Engineer: The target is an Apple domain-containing protein from Penicillium brevicompactum: MPSIYASVFLATALALSGAQASSECYQSVHNSTMGFFSGAAFSFSYEVQTAADCLNWCGSLEKCQAWLYVGTECDLYRTAPLSVAEIPGFTLGACV

The starting nanobody, numbered sequentially, is: EVQLVESGGGLVQAGGSLRLSCVASGITFSNSINAWYRQPPGNERDWVATIGKDFTATADSVKGRFTVSRDNAKNTLYLQMNSLEPEDTATYYCWDRKRRIWGQGTLVTVSS

Here is the predicted structure of the unmutated complex.
Amino acid sequence: MPSIYASVFLATALALSGAQASSECYQSVHNSTMGFFSGAAFSFSYEVQTAADCLNWCGSLEKCQAWLYVGTECDLYRTAPLSVAEIPGFTLGACV
Amino acid sequence: EVQLVESGGGLVQAGGSLRLSCVASGITFSNSINAWYRQPPGNERDWVATIGKDFTATADSVKGRFTVSRDNAKNTLYLQMNSLEPEDTATYYCWDRKRRIWGQGTLVTVSS
């Protein structure tokens, strides 16, 4: 007696949202680069483990246009940097 | 309490030189990143120069004319400004990154 059974596995695909923000500038990553800003960071943390985490944090906030990462410090900015310089240890997310 | 106090600004003729100083109290510069910014009248604040433990960086507009340095024993940041131009007229601000503070500024006026 052949038995045929159809196992229907409904996998809920979790669409990973959030990696694509409407603003592109924070996604432009510059290694070994520090940005210089006219104003203070509107938010910052000393407990951010990677530059990618800093980028993702900026991308989660509509007002974040740029970010600066060094060590475990992540600084978020509402504006593009005024200028940049090549400085080891810094990672910048911004249009330059 | 933490304070940054700039001095050395004034009126100077084009082609002249000035040295700005910024004295810190309540913090030490030796473990921080410090910078000079300037704000021309009626304009946004611009970055001038930055100094850290193992590096300096200077804006292209003033490279070769301005030099940032610091004396950690005196807890003092310096900006040597040579070959001054009227476009260098601004209020110059000292900045400490670690404490996220600014000084009150010192006015530099360069006459043609």

All structures and outcomes here are computed predictions, not measurements.

Is R99N, at a binder CDR3 position with no steady target contact, going to make binding worse?

Analyst: No, predicted binding is about equal. Asparagine makes no steady contact either, so the charge seems dispensable. The starting design remains the incumbent.

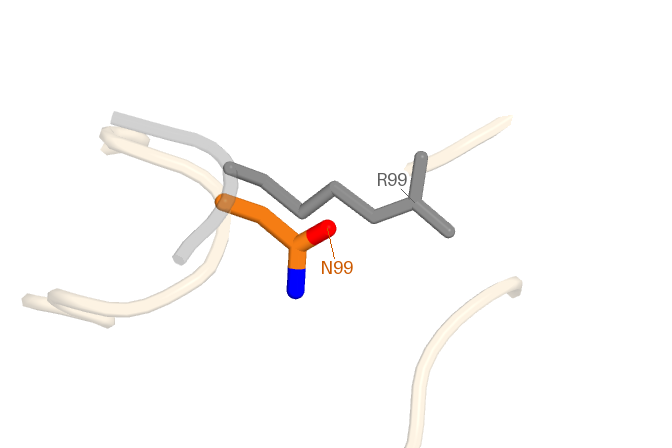
R99N, with no target residue close enough to draw; close-ups show old side chains in gray, new ones in orange and target residues in blue. Each close-up shows one of several predicted models, with close polar atoms joined by dashes; the discussion ignores those that don't recur across predictions.

Engineer: Say what I33P and R100K do. In CDR1, I33 rests against target F90, while R100 touches target F44, hydrogen-bonds to Y46 and forms salt bridges with E73 and D75.

Analyst: They loosen the predicted interaction. Proline trades F90 for target M34, and lysine keeps F44 and both salt bridges but loses Y46. Either loss may outweigh the contacts gained elsewhere, with target F36, F37 and S38.

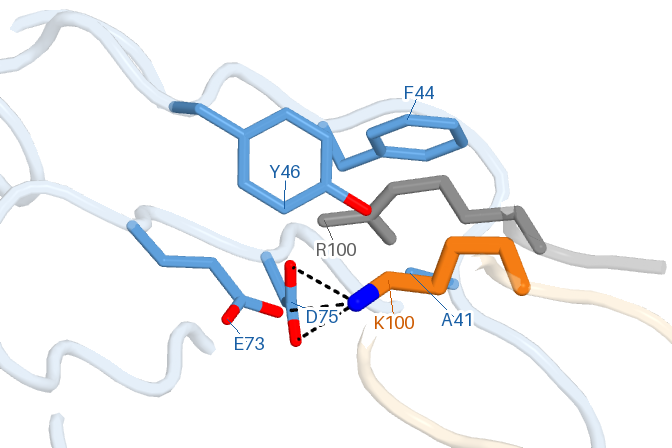
R100K near target F44, Y46, E73 and D75.

Engineer: Following F55W, R97F and K98R, how does binding compare? In CDR2, F55 touches target I87. R97 touches target F90 and pairs with E73 and D75, and K98 grazes target Y46.

Analyst: It is predicted to be better, making this the incumbent. W55 spans target M34, F36 and I87, and F97 meets M34, L68 and E73. R98 forms a salt bridge with E73 and a backbone hydrogen bond to Y46. Broader hydrophobic packing plausibly helps, though the mutations' shares are unclear.

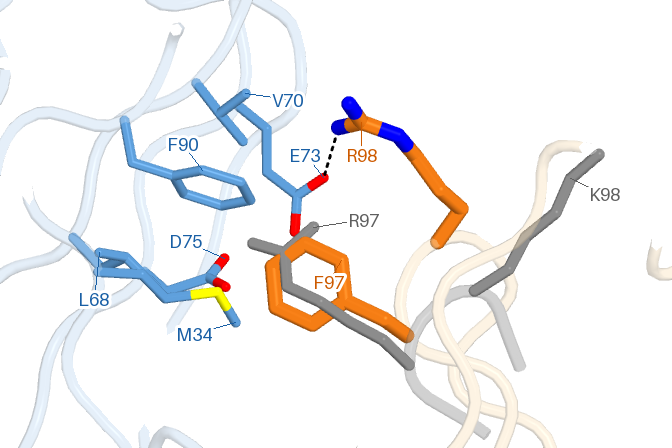
R97F and K98R near target M34, L68, E73 and F90.

Engineer: Does combining N34L in CDR1 with R99N give more or less avid binding? Neither original residue steadily touches the target.

Analyst: More avid, in the prediction, and both carry forward. R99N alone was neutral earlier, which points toward N34L. Neither new residue makes steady contact, so the contacts don't explain the gain.

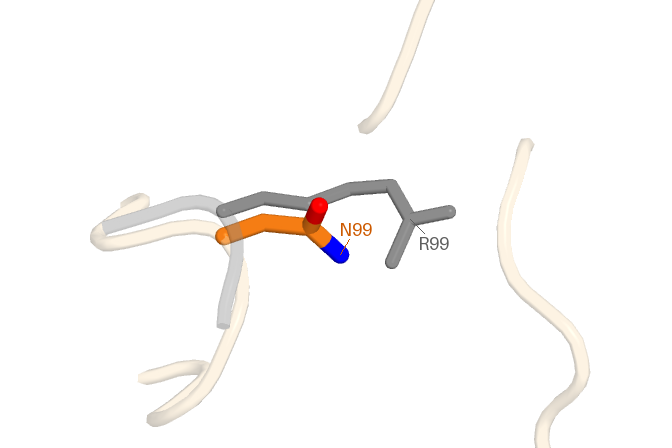
R99N, with no target residue within drawing range.

Engineer: Are I33V and A57L an improvement? I33 touches target F90, and A57, in CDR2, touches target F36.

Analyst: No, a large predicted regression, with no reliable bound arrangement. Valine may fall short of F90, or leucine may crowd F36.

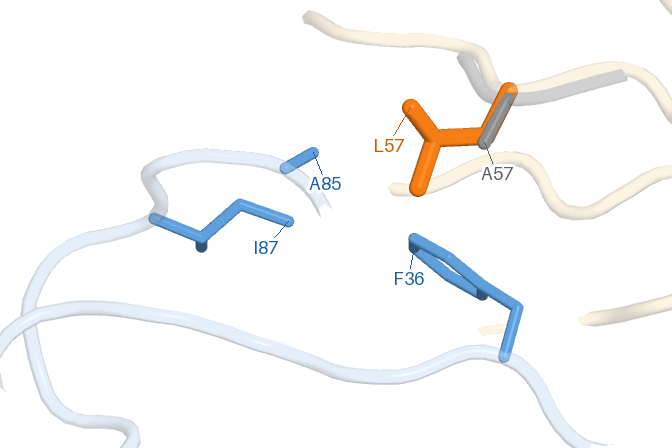
A57L, overlaid on the incumbent's pose, near target F36, A85 and I87.

Engineer: Are W55E and F97L likely to reinforce the interaction? W55 covers target M34, F36 and I87, and F97 now contacts M34, L68 and F90.

Analyst: No, they likely undermine it severely, and the binder cannot be placed with confidence. Both rings disappear, and glutamate probably suits that hydrophobic surface poorly.

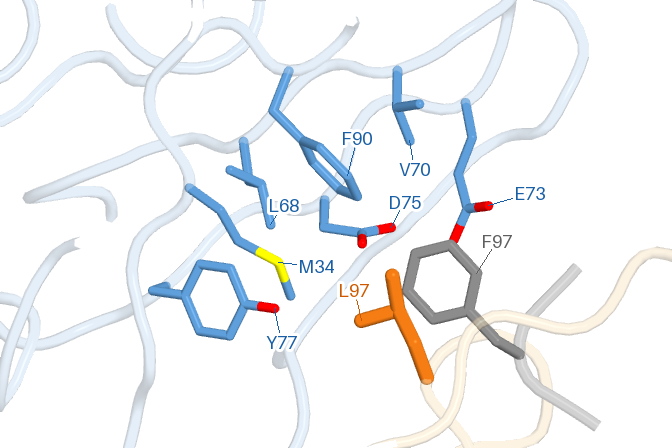
F97L near target M34, L68 and F90.

Engineer: Will W55F with R98G bind worse? These replace the tryptophan on target M34, F36 and I87, and the arginine bonded to target Y46 and E73.

Analyst: Yes, predicted binding is worse. Phenylalanine reaches only I87, while glycine loses the salt bridge and hydrogen bond, just brushing Y46. Both losses could contribute.

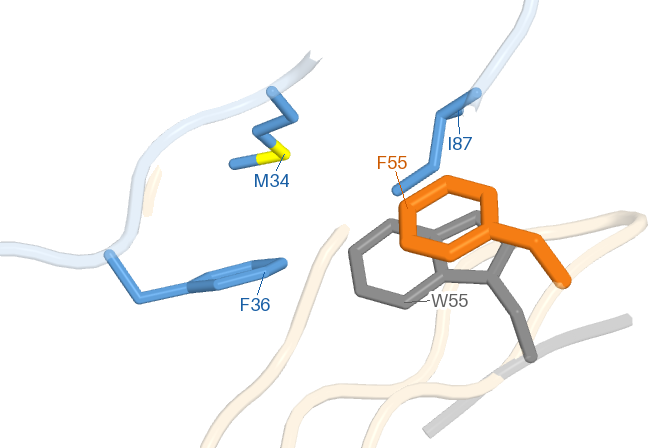
W55F near target M34, F36 and I87.

Engineer: What do W55Q, R98K and R100T do? W55 covers the target's M34 patch, R98 and R100 both engage target Y46 and E73, and R100 also reaches F44 and D75.

Analyst: They greatly loosen the modelled interaction, leaving no trustworthy pose. Three contacting side chains change together, so none can be singled out.

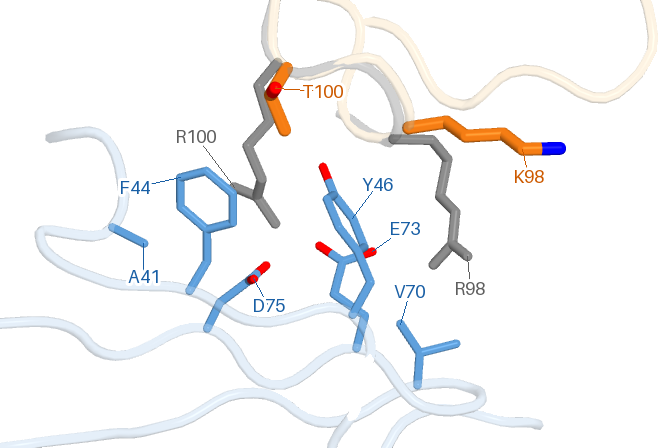
R100T and R98K, overlaid on the incumbent's pose, near target F44, Y46, E73 and D75.

Engineer: How does R100H alone compare, given arginine's contacts with target F44, Y46, E73 and D75?

Analyst: It is predicted to bind better and becomes the incumbent. Histidine keeps F44 and hydrogen-bonds to E73, giving up the salt bridges and the bond to Y46. Binder F97 gains target V70, while framework W47 loses target S83. A compact polar ring may suit this aromatic and acidic site better than a long, charged chain.

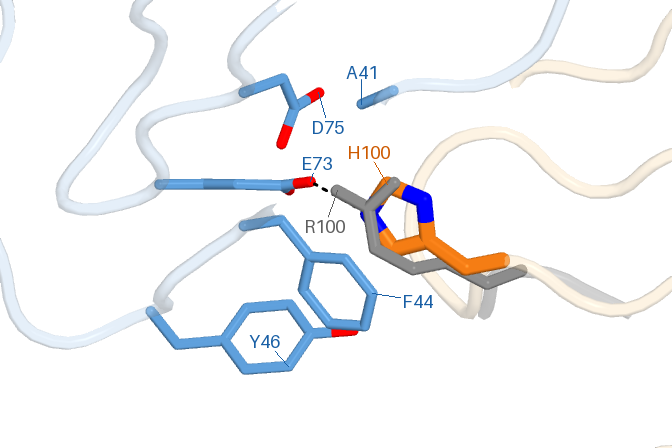
R100H near target F44, Y46, E73 and D75.

Engineer: Does F97K bind more or less avidly? The phenylalanine lies against target M34, L68, V70 and F90.

Analyst: Less avidly, by prediction. Lysine keeps M34 and F90 and forms salt bridges with target E73 and D75, but loses L68 and V70. Charge pairing apparently cannot replace the ring's packing, perhaps because charged groups are costly to strip of water.

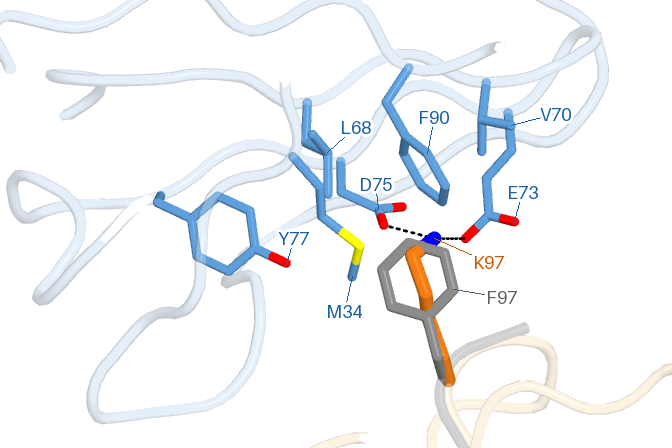
F97K near target L68, V70, E73 and D75.

Engineer: Do W55L, A57D and F97V improve things? W55 and A57 share target F36, and W55 and F97 share target M34.

Analyst: No, predicted binding falls sharply, and no dependable pose emerges. Shrinking both aromatics and putting a charge beside F36 could each disrupt the hydrophobic contact.

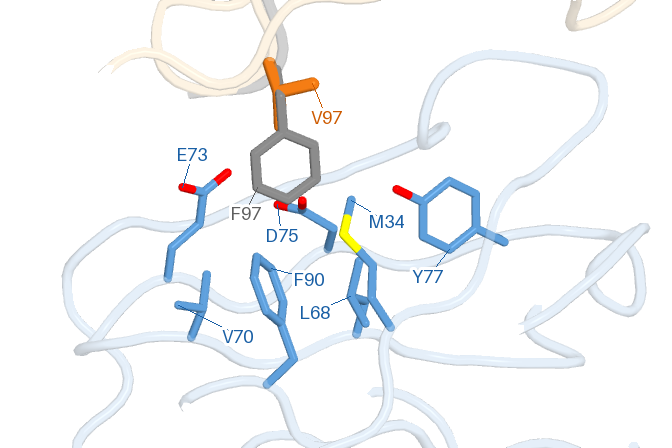
F97V, overlaid on the incumbent's pose, near target M34, L68, V70 and F90.

Engineer: Is A57P likely to reinforce the interaction, where alanine touches target F36?

Analyst: No, it likely undermines it. Proline still touches F36, so the contacts offer no explanation. Its constrained backbone may suit this part of CDR2 poorly.

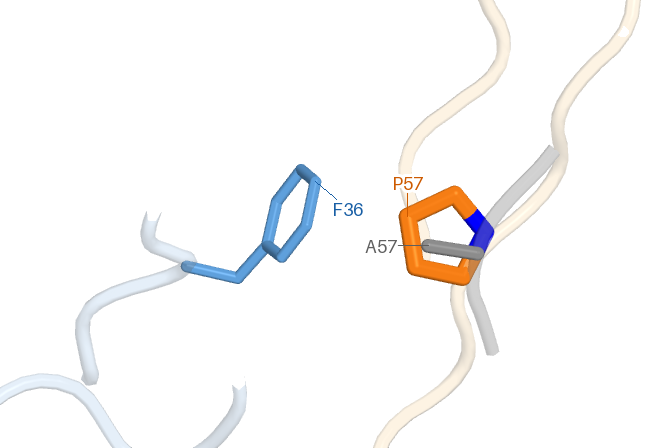
A57P beside target F36.

Engineer: Is I33D, replacing the isoleucine against target F90, going to bind worse?

Analyst: Yes, far worse in the prediction. Aspartate hardly reaches F90, although binder F97 picks up target D75. A short, charged side chain is probably a poor partner for that aromatic ring.

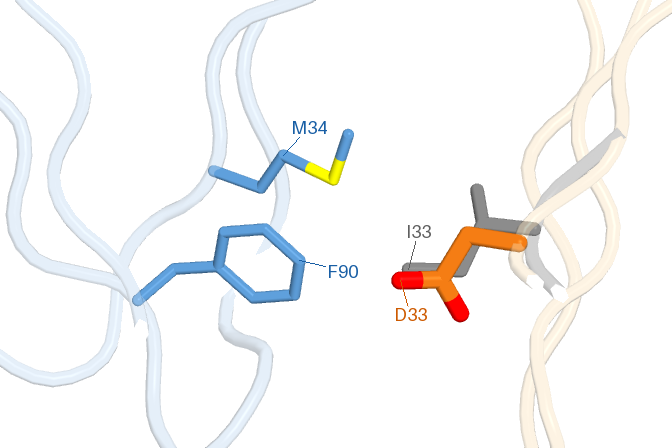
I33D near target M34 and F90.

Engineer: Say what R98L and N99W do. R98 bonds to target Y46 and E73, and N99 only skims Y46.

Analyst: They loosen the predicted interaction. Leucine keeps the backbone hydrogen bond and leans on Y46, but cannot form the E73 salt bridge. Tryptophan still only skims Y46, and binder F97 gains contact with E73. The missing salt bridge is a plausible cause, though it isn't isolated.

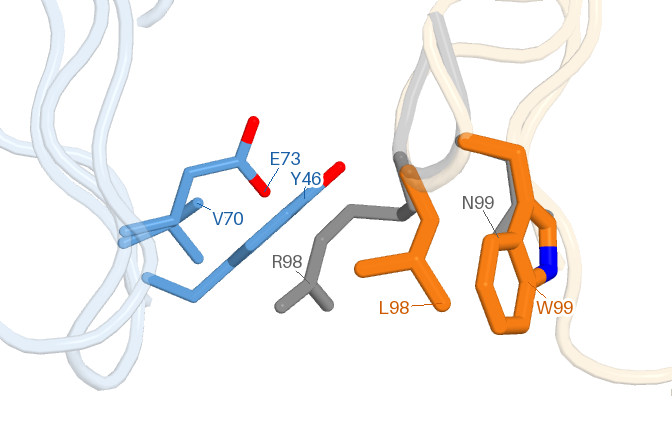
R98L and N99W near target Y46, V70 and E73.

Engineer: Following T50W and H100V, how does binding compare? In CDR2, T50 touches target F36, while H100 engages target F44 and E73.

Analyst: It is predicted to be much worse, with no credible placement. Tryptophan may be too bulky there, and valine's side chain cannot hydrogen-bond to E73.

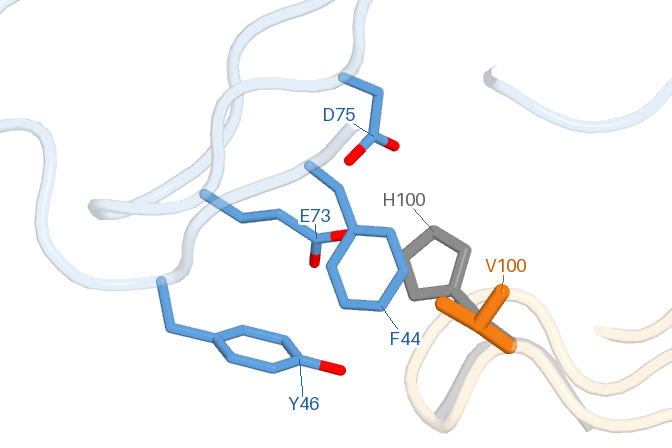
H100V, overlaid on the incumbent's pose, near target F44, Y46 and E73.

Engineer: Is A57V with N99A more or less avid? A57 touches target F36, and N99 grazes target Y46.

Analyst: More avid, as modelled, so this becomes the incumbent. Each new residue keeps its predecessor's contact. Binder W47 regains target S83, and target V70 passes from binder F97 to R98. Valine may fit more snugly against F36, but N99A could contribute too.

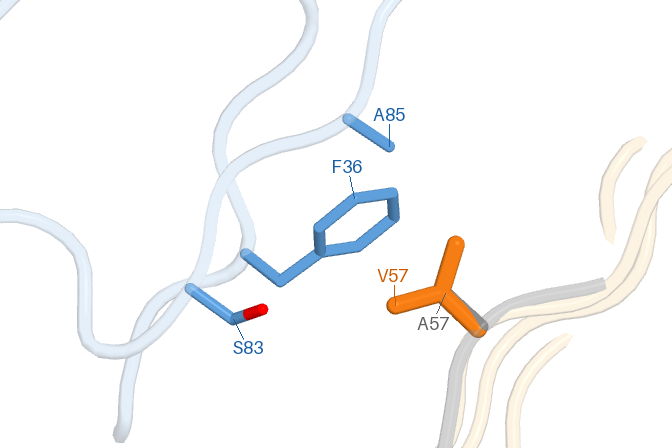
A57V near target F36, S83 and A85.

Engineer: Are I33L, V57I and F97L an improvement? I33 touches target F90, V57 touches F36, and F97 touches M34, L68 and F90.

Analyst: No, a large predicted regression. L33 and I57 keep their partners, but L97 retains only M34. Binder W47 loses target S83, while binder Y37 gains a hydrogen bond to the backbone of target F37. Losing the ring at 97 is a likely contributor, suggesting that shape matters alongside hydrophobicity.

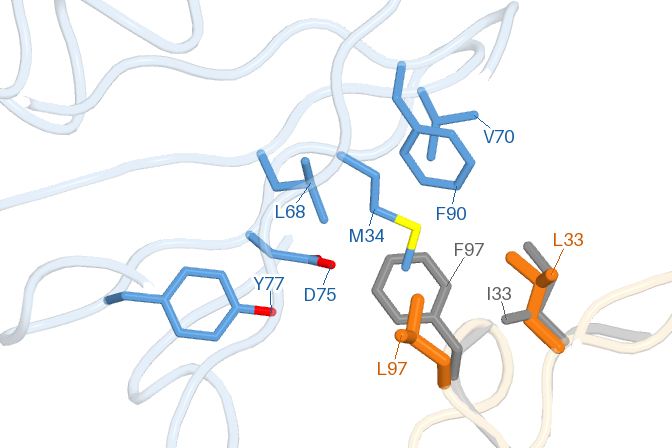
F97L and I33L near target M34, L68 and F90.

Engineer: Will W55N and F97Q reinforce the interaction? Together, the existing rings cover target M34, F36, L68, I87 and F90.

Analyst: No, they likely weaken it drastically, and the pose becomes uncertain. Smaller, polar amides presumably cannot cover that nonpolar surface.

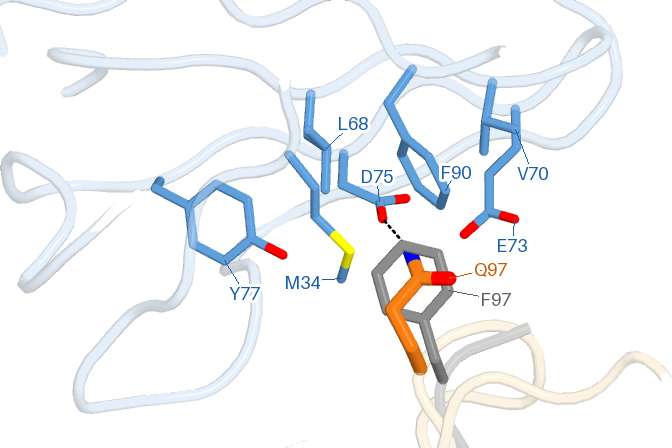
F97Q near target M34, L68 and F90.

Engineer: Will W55V with H100M bind worse? W55 covers target M34, F36 and I87, while H100 now touches target F44 and Y46 and hydrogen-bonds to E73.

Analyst: Yes, predicted binding is far worse, without a convincing pose. Valine probably lacks tryptophan's reach, and methionine cannot supply histidine's hydrogen bond.

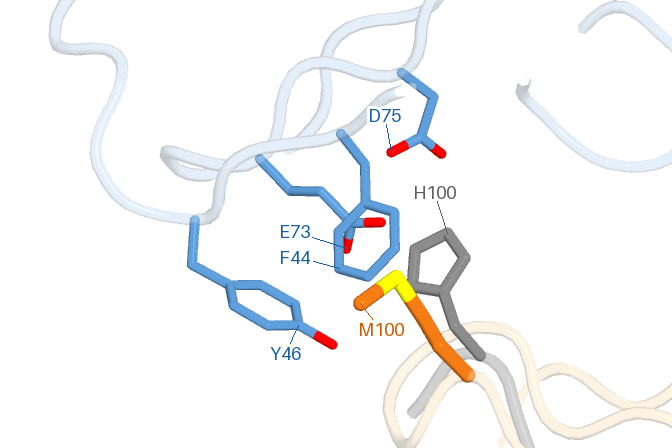
H100M, overlaid on the incumbent's pose, near target F44, Y46 and E73.

Engineer: Which design is best overall, and what does this target want?

Analyst: The best carries N34L, F55W, A57V, R97F, K98R, R99A and R100H. It has a confidently modelled interface and is predicted to bind far better than the start: EVQLVESGGGLVQAGGSLRLSCVASGITFSNSILAWYRQPPGNERDWVATIGKDWTVTADSVKGRFTVSRDNAKNTLYLQMNSLEPEDTATYYCWDFRAHIWGQGTLVTVSS

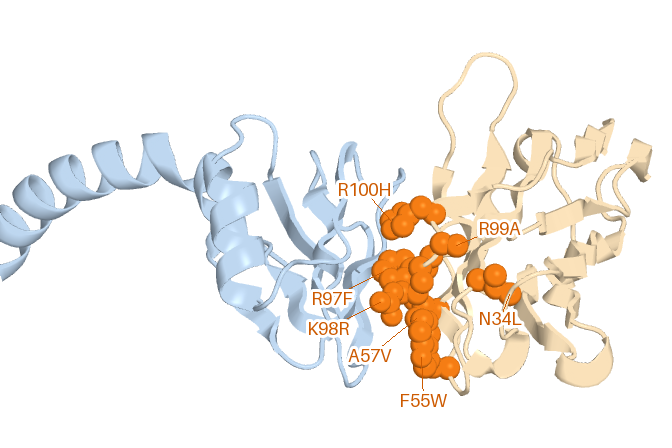
The final complex, with the target pale blue, the binder pale orange and side chains that differ from the start as orange spheres.

Analyst: The predictions favor broad hydrophobic coverage of the target's strands. Binder W55 spans target M34, F36 and I87, F97 covers M34, L68 and F90, and I33 also meets F90. Binder W47, T50 and V57 gather around target F36.

Near target F44, Y46 and E73, they favor R98 for its salt bridge and H100 for a ring that both packs and hydrogen-bonds. Binder L34 may help indirectly, while position 99 appears fairly permissive.

They disfavor aspartate at binder position 33, proline at 57 and lysine at 97, despite its salt bridges. Every mutant that gives up W55 or F97 is also predicted to bind worse, though most carry other mutations too.